# Nanobody recognition of a polar strand surface on a gp8 family phage protein

Exposed beta strands pose a chemical problem for a binder: their hydroxyls, amides and carboxylates are already well served by water, and burying them pays only if the binder supplies suitable partners. The site considered here, on the PhiE125 gp8 family phage protein from Aquisalinus, is largely such a surface, bordered by proline-containing loops and a helix bearing a glutamate.

Target sequence: MSLTLITAPVGEPLTLAEIKFFLRVAHDTDDSLITDLAEAARGQVEAVTGLALMTQGWRLTLDRWPTEPVTLLRPPVQSVTSVSVQGTDGIWTELDEGDYALIPGYPARVLLKAPPPSPGIAAGGIRIDFTAGFGDADAVPGTLKQAMRLLTAHYHEHRTPASERRVTTLPNSVGALLAPWREVRL

Starting nanobody (VHH) sequence: QVQLVESGGGSAQPGGSLRLSCAVSGSLSGLEKMGWFRQAPGKQRELVARIIALNDDINYADSVKGRFTISRDNGWNTVYLQSNSLKPEDSAVYYCNVRLLGPRPGGTDSYWGQGTQVTVSS

Folding the sequences together gives this model.
């Protein structure tokens, strides 16, 4: 069982101009640095909450069909894009959309309406592709955007390289904004 | 609202070709995928080909692999189906389909064209 990002989001929840406004930076000299810090902040918010902020594509790979509905652990799930099974001949066959359904929720689940074909290989023969995220930048909740602003400002003030930041160590103000979202993912 | 208008259907002889087009207008905010379905008399509508918007991933029904090619313009305003090596069993009404992600997680909206008839006879 593996969960893989297959399509990265286009764009960021906050524009460079929005971030520079928050930081009170009027010049362009540090644009590349600020961009990198904002990307690191977004990555940290996603890592801490388990959320996908912007629309992005994920693949769940399974070895066998479970007896229970399949859980998609990258909220919020917008839709199941496709379900495919690899036969003994190595060919991927896409299930008809009428053969499964998305059960909305946190977490979302996939219900199989009809007995699915068995994979023809022992491992990795089942793919569930799904779309996750809140949508475009405007659809990302304001509290998550504010957490990004504060974390970017924190990195900017301390000049912390993205590679050196700790995933679980957050300023108290950022932690407070993210806490409700961490509880929802359970 | 999304509006879809198919064109390019008609009659062909076995082994012939037709190029179907789907003109797409309206808001494509949240576009998830576009594709072609077909329905022969007395049968259920079936997927022919589709393209995923996020990554341009393409899938074909097994019955048309190697014979049909789906494509689109850069703006997703037109989706094409190049249908080569046509067989009598390809005779059906062909429908263009667009699926959009809804504003809420878990929701989607599907839009369908009126269909265009493809008839393959000897």
């Amino acid at each position: 069982m593996s969960l893989t990002l297959i399509t990265a989001p286009v764009g960021e929840p906050l524009t460079l101009a929005e971030i520079k406004f928050f930081l009170r930076v009027a010049h362009d000299t540090d644009d590349s640095l600020i961009t990198d810090l904002a990307e690191a902040a977004r990555g940290q918010v996603e890592a801490v909450t388990g959320l996908a902020l912007m629309t992005q594509g994920w693949r769940l790979t399974l070895d066998r069909w479970p007896t229970e509905p399949v859980t998609l652990l990258r909220p919020p799930v917008q839709s199941v894009t496709s379900v495919s099974v690899q036969g003994t001949d190595g060919i991927w066959t896409e299930l008809d959309e009428g053969d499964y359904a998305l059960i909305p929720g946190y977490p979302a689940r996939v219900l199989l309406k009809a007995p699915p074909p068995s994979p023809g290989i022992a491992a990795g023969g089942i793919r569930i592709d799904f779309t996750a995220g809140f949508g475009d930048a405007d659809a990302v909740p304001g509290t998550l955007k504010q957490a990004m602003r504060l974390l970017t400002a924190h990195y900017h003030e301390h000049r912390t390289p993205a590679s050196e930041r700790r995933v679980t160590t957050l300023p108290n103000s950022v932690g407070a904004l993210l806490a409700p979202w961490r509880e929802v993912r359970l | 609202q999304v509006q879809l208008v198919e064109s390019g259907g008609g009659s062909a002889q076995p082994g012939g070709s037709l190029r179907l087009s789907c003109a797409v207008s309206g808001s494509l905010s949240g576009l998830e995928k576009m594709g072609w379905f077909r329905q022969a008399p007395g049968k259920q509508r079936e997927l022919v080909a589709r393209i995923i918007a996020l990554n341009d991933d393409i899938n074909y029904a097994d019955s048309v692999k190697g014979r049909f090619t789906i494509s689109r313009d850069n703006g997703w305003n037109t989706v094409y189906l190049q249908s080569n090596s046509l067989k009598p069993e390809d005779s059906a009404v062909y429908y263009c389909n667009v699926r959009l992600l809804g504003p809420r997680p878990g929701g989607t909206d599907s839009y369908w064209g009126q269909g265009t008839q493809v008839t393959v006879s000897s």

All structures and changes in binding described here come from prediction, not measurement. Residues are numbered sequentially along each chain, without an antibody numbering scheme. Each mutant is made from and compared with the reference, meaning the best design so far.

## The central strands and their flanking glutamates

Mutating binder Glu32 to Asp is expected to reduce affinity greatly. In the starting design, this CDR1 glutamate hydrogen bonds to target Ser79 and Thr81, whereas the mutant cannot be placed reliably on the target. Aspartate keeps the charge but is one methylene shorter, which suggests that reach matters.

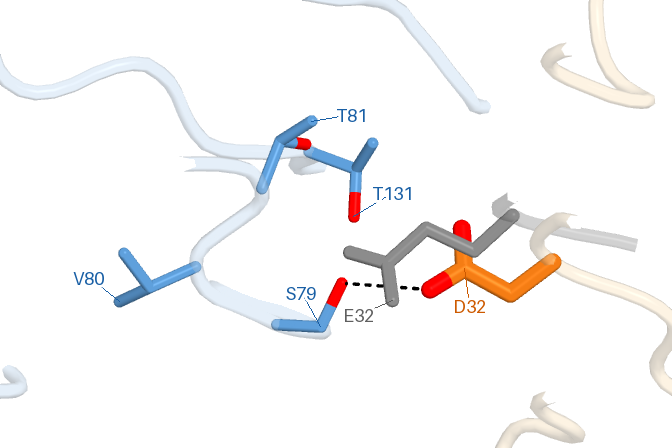
Binder Glu32 to Asp beside target Ser79 and Thr81, with the old side chain in gray, the new one in orange and target residues in blue. In every panel, a dashed line is a polar contact in that particular model; a bond that most other predictions lack is treated as absent in the text.

With binder Arg50 to Ala and Pro105 to Ser together, the modelled interaction gets weaker. Arg50 in CDR2 forms a salt bridge with target Glu94, while Pro105 in CDR3 only grazes target Val77 and Gln78. The mutant has no dependable pose. Loss of the charge pair is a plausible cause, but the two mutations are not separated.

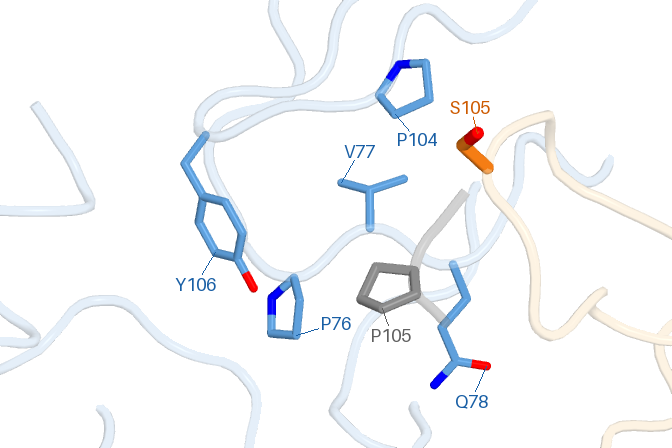
Binder Pro105 to Ser, overlaid on the reference pose near target Pro76, Val77 and Gln78.

Changing binder Arg99 to Ala makes the modelled interaction much weaker. This CDR3 arginine both hydrogen bonds to the backbone of target Val80 and forms a salt bridge with target Glu97. A methyl group can do neither, which probably explains why no clear binding mode emerges.

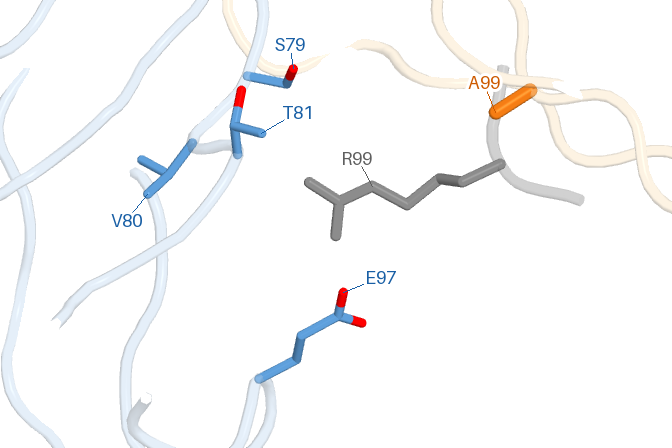
Binder Arg99 to Ala, with target Val80 and Glu97.

Binder Glu32 to Gly is expected to reduce affinity sharply. Glycine has no side chain to offer the hydroxyls of target Ser79 and Thr81, and the binder's placement becomes uncertain. Extra flexibility in CDR1 may add to the cost. The starting design remains the reference.

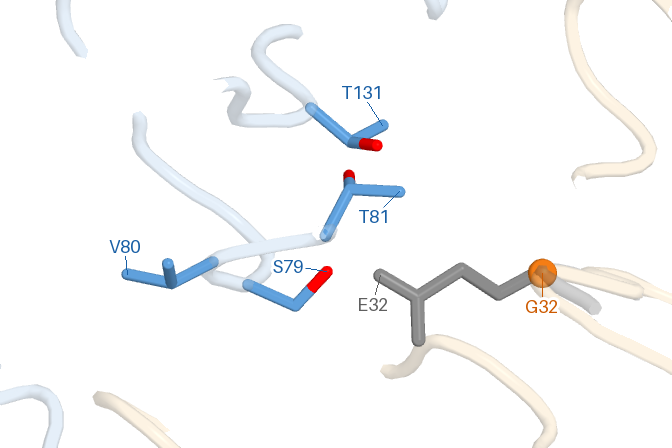
Binder Glu32 to Gly, superimposed on the reference pose by target Ser79 and Thr81.

## The Pro76 and Gln78 patch of the target

Combining binder Ser29 to Lys with Arg104 to Ile is expected to enhance affinity. Position 29 in CDR1 makes no lasting contact with the target before or after. In CDR3, Arg104 also lacks a steady partner, but Ile104 rests against target Pro76 and Gln78. Meanwhile, binder Gly106 loses its backbone hydrogen bond to target Gln78. Nonpolar packing on the proline ring may account for the gain, although this pair alone cannot assign the credit. Both mutations are carried into the new reference.

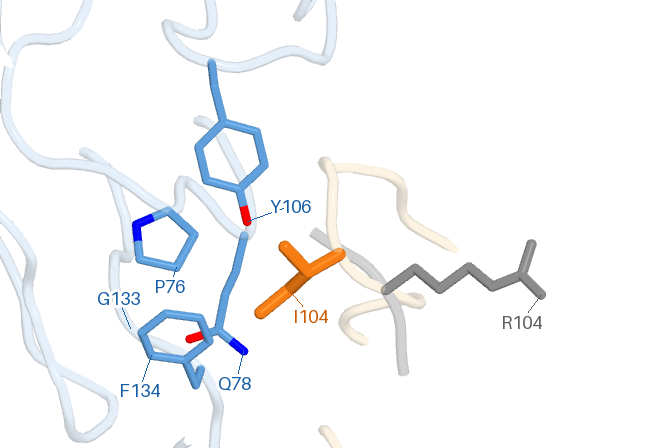
Binder Arg104 to Ile, with target Pro76, Gln78 and Phe134.

## The target's Glu94 and Glu97

The modelled interaction gets far weaker on mutating binder Arg50 to Tyr. The arginine pairs with target Glu94, and no trustworthy pose is found for its replacement. Tyrosine is large and can donate a hydrogen bond, but a neutral, rigid ring is apparently a poor substitute in this charge pair.

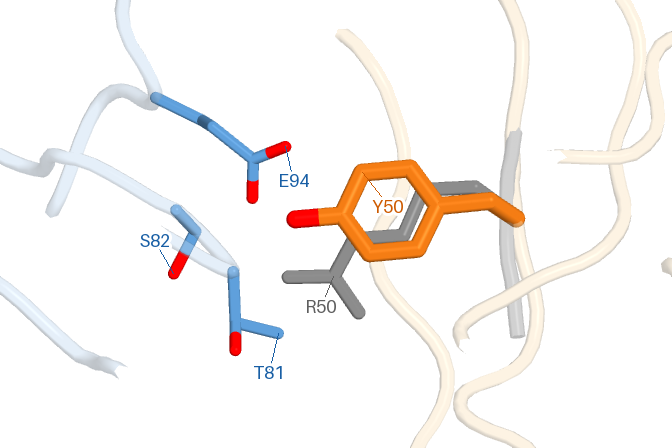
Binder Arg50 to Tyr, laid onto the reference pose near target Ser82 and Glu94.

Binder Arg99 to Glu is expected to reduce affinity severely. The mutation removes the donor to the backbone of target Val80 and puts a negative charge where target Glu97 had a positive partner. Repulsion is plausible, though the mutant's geometry is unresolved, and the alanine result suggests that losing the arginine is damaging enough.

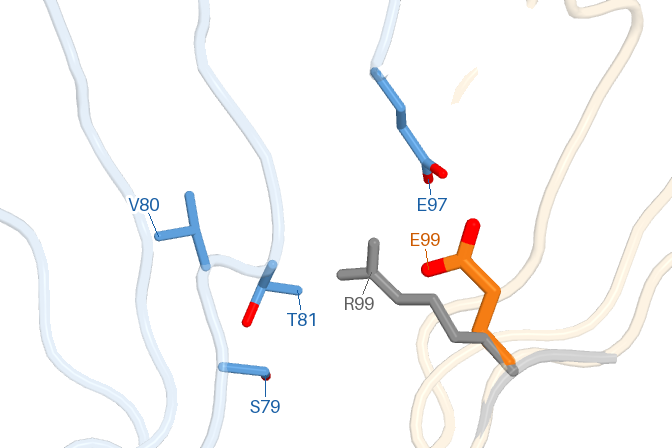
Binder Arg99 to Glu, overlaid on the reference pose with target Val80 and Glu97.

## The loop prolines facing CDR3

When binder Ile104 to Arg is paired with Pro105 to Tyr, the modelled interaction gets weaker. The restored arginine gives up the packing on target Pro76 and Gln78 and finds no stable replacement. Binder Pro105 only brushes target Pro104, whereas Tyr105 lies against target Pro76. Elsewhere, binder Asn59 stops packing against target Glu94. The new ring contact seems insufficient to offset these losses.

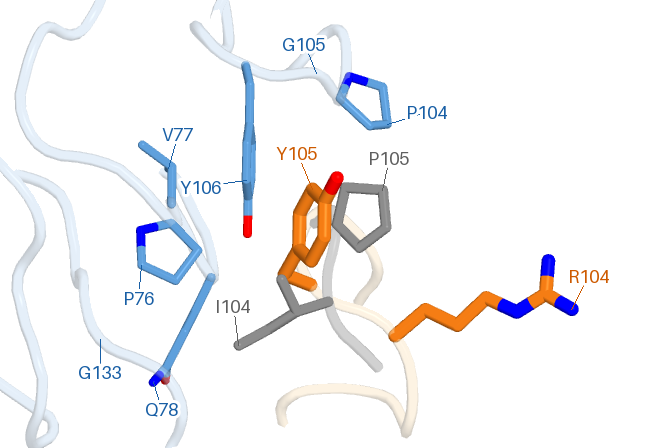
Binder Ile104 to Arg and Pro105 to Tyr, with target Pro76, Gln78 and Pro104.

Binder Pro105 to Tyr alone leaves predicted affinity essentially unchanged. The tyrosine turns a glancing contact with target Pro104 into packing against target Pro104 and Gly105, so added contact does not guarantee a gain. It is not carried forward. Because this mutant differs from the preceding one only at binder position 104, the comparison favors isoleucine over arginine there.

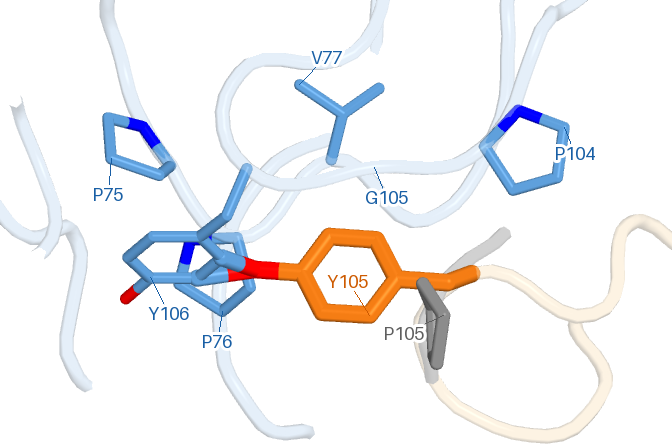
Binder Pro105 to Tyr beside target Pro104 and Gly105.

## The target strand from Gln78 to Ser82 and its surroundings

Mutating binder Ile52 to Ser is expected to reduce affinity greatly. Ile52 in CDR2 sits against target Thr81, and the serine mutant settles into no reliable orientation. Threonine has a methyl group as well as a hydroxyl, and a small polar residue probably cannot provide the nonpolar cover that isoleucine gives it.

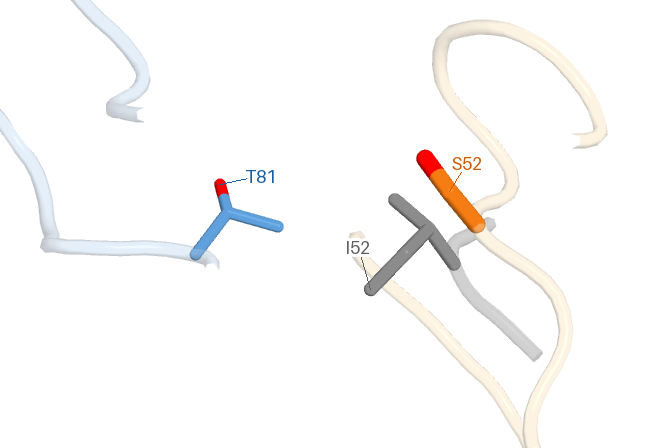
Binder Ile52 to Ser next to target Thr81.

With binder Leu101 to Arg, the modelled interaction becomes weaker. The CDR3 leucine packs against target Gln78, while arginine hydrogen bonds to that residue and leans on target Ser79. Binder Lys33 gains a salt bridge to target Glu94, and binder Glu32 and Arg99 gain packing on target Thr81 and Glu97, respectively. However, binder Ile104 loses its packing on target Pro76 and Gln78, as does binder Asn59 on target Glu94. The new contacts may not repay those losses and the cost of stripping water from arginine.

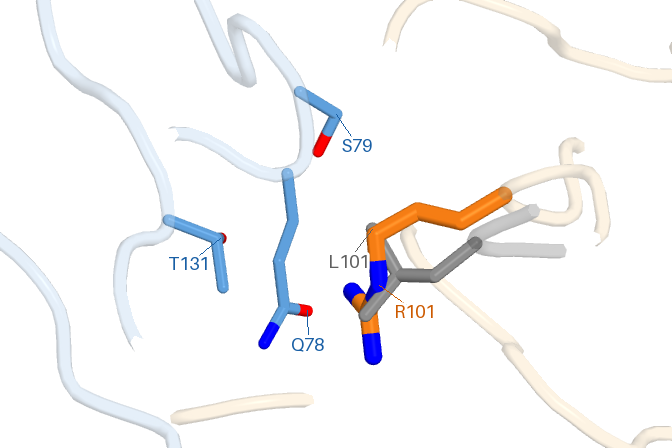
Binder Leu101 to Arg, with target Gln78, Ser79 and Thr131.

Together, binder Arg50 to Tyr and Ile104 to Arg are expected to reduce affinity steeply. They remove the side chains that pair with target Glu94 and pack against target Pro76 and Gln78, leaving no convincing pose. The tyrosine mutation already causes a large predicted loss alone, so the share due to position 104 is unclear.

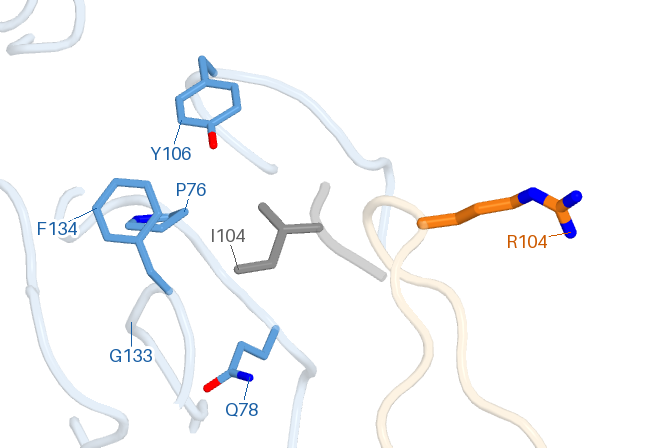
Binder Ile104 to Arg, superimposed on the reference pose near target Pro76 and Gln78.

Binder Glu32 to Tyr makes the modelled interaction much weaker. The glutamate's hydrogen bonds to target Ser79 and Thr81 have no identifiable replacement, since the mutant's position is uncertain. A bulky phenol presumably cannot reproduce the two compact acceptor oxygens of a carboxylate.

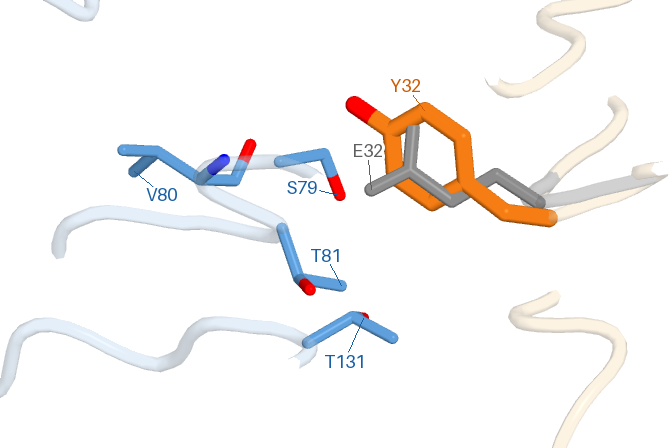
Binder Glu32 to Tyr, laid onto the reference pose beside target Ser79 and Thr81.

For binder Arg50 to Lys with Gly106 to Lys, the modelled interaction is far weaker. In the reference, Arg50 bridges to target Glu94 and Gly106 lightly touches target Val77, Gln78, Leu102 and Pro104. The mutant yields no well-defined complex. Lys50 keeps the charge but may miss arginine's geometry, while Lys106 may crowd the target or distort CDR3. Either or both could be responsible.

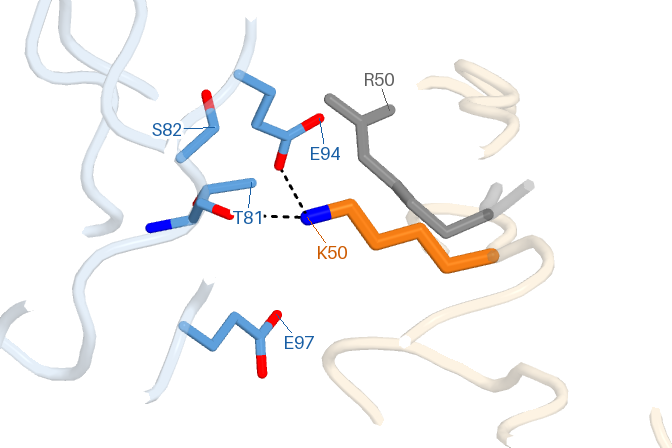
Binder Arg50 to Lys, with target Glu94 and Glu97.

Changing binder Glu32 to His is expected to reduce affinity greatly. Histidine can form hydrogen bonds, yet no reliable pose shows it taking over those to target Ser79 and Thr81. Taken with aspartate, glycine and tyrosine, this suggests that the position needs both a carboxylate and glutamate's length.

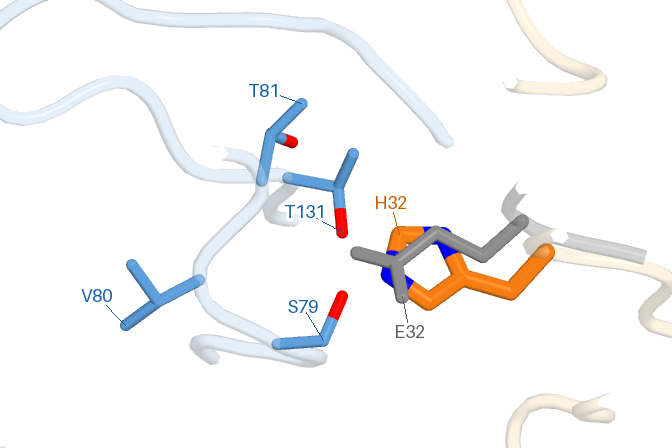
Binder Glu32 to His near target Ser79 and Thr81.

## The CDR3 glycines near target Gln78 and Pro104

On mutating binder Gly107 to Tyr, the modelled interaction gets stronger. In the reference, Gly107 makes a backbone-to-backbone hydrogen bond with target Gln78. Tyr107 instead packs against target Pro104, and the backbone bond returns to binder Gly106. Binder Pro105 now rests on target Pro76, while binder Ile104 loses its packing on target Pro76 and Gln78. Aromatic rings pair well with proline, but the gain may also reflect this wider rearrangement of the loop. The mutant becomes the reference.

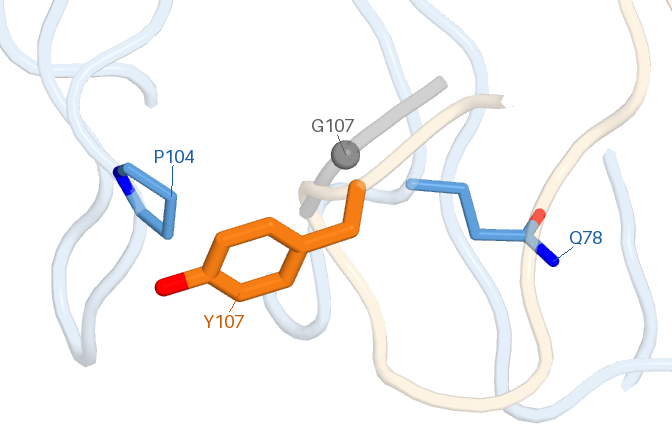
Binder Gly107 to Tyr, with target Gln78 and Pro104.

## The interface as a whole

The best design carries Ser29 to Lys, Arg104 to Ile and Gly107 to Tyr. Its modelled interaction is much stronger than that of the starting nanobody, and its interface is predicted with confidence.

Best design sequence: QVQLVESGGGSAQPGGSLRLSCAVSGSLKGLEKMGWFRQAPGKQRELVARIIALNDDINYADSVKGRFTISRDNGWNTVYLQSNSLKPEDSAVYYCNVRLLGPIPGYTDSYWGQGTQVTVSS

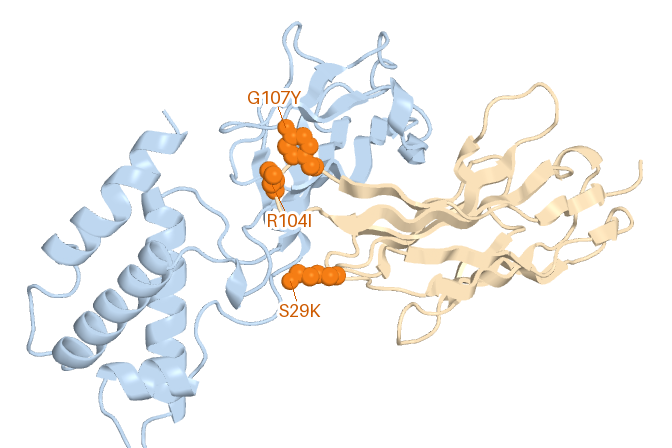
The whole final complex, with the target in pale blue, the binder in pale orange and side chains that differ from the start as orange spheres.

The predictions favor a closely matched core on the binder: Glu32 reaching target Ser79, Arg50 paired with target Glu94, Arg99 engaging target Glu97 and the Val80 backbone, and nonpolar Ile52 covering target Thr81. Binder Lys33, Leu54, Asn55 and Asn59 also make contacts, but no mutant tests their importance.

In CDR3, the predictions favor leucine at 101 against target Gln78 and tyrosine at 107 against target Pro104. Binder Pro105 meets target Pro76, and binder Gly106 bonds to the backbone of target Val77 and Gln78. Isoleucine is preferred to arginine at binder position 104, although that comparison is made without Tyr107. The predictions argue against shortening, neutralizing or reversing the charged core residues, making position 52 small and polar, or trading the packing of Leu101 for arginine's extra polar contacts.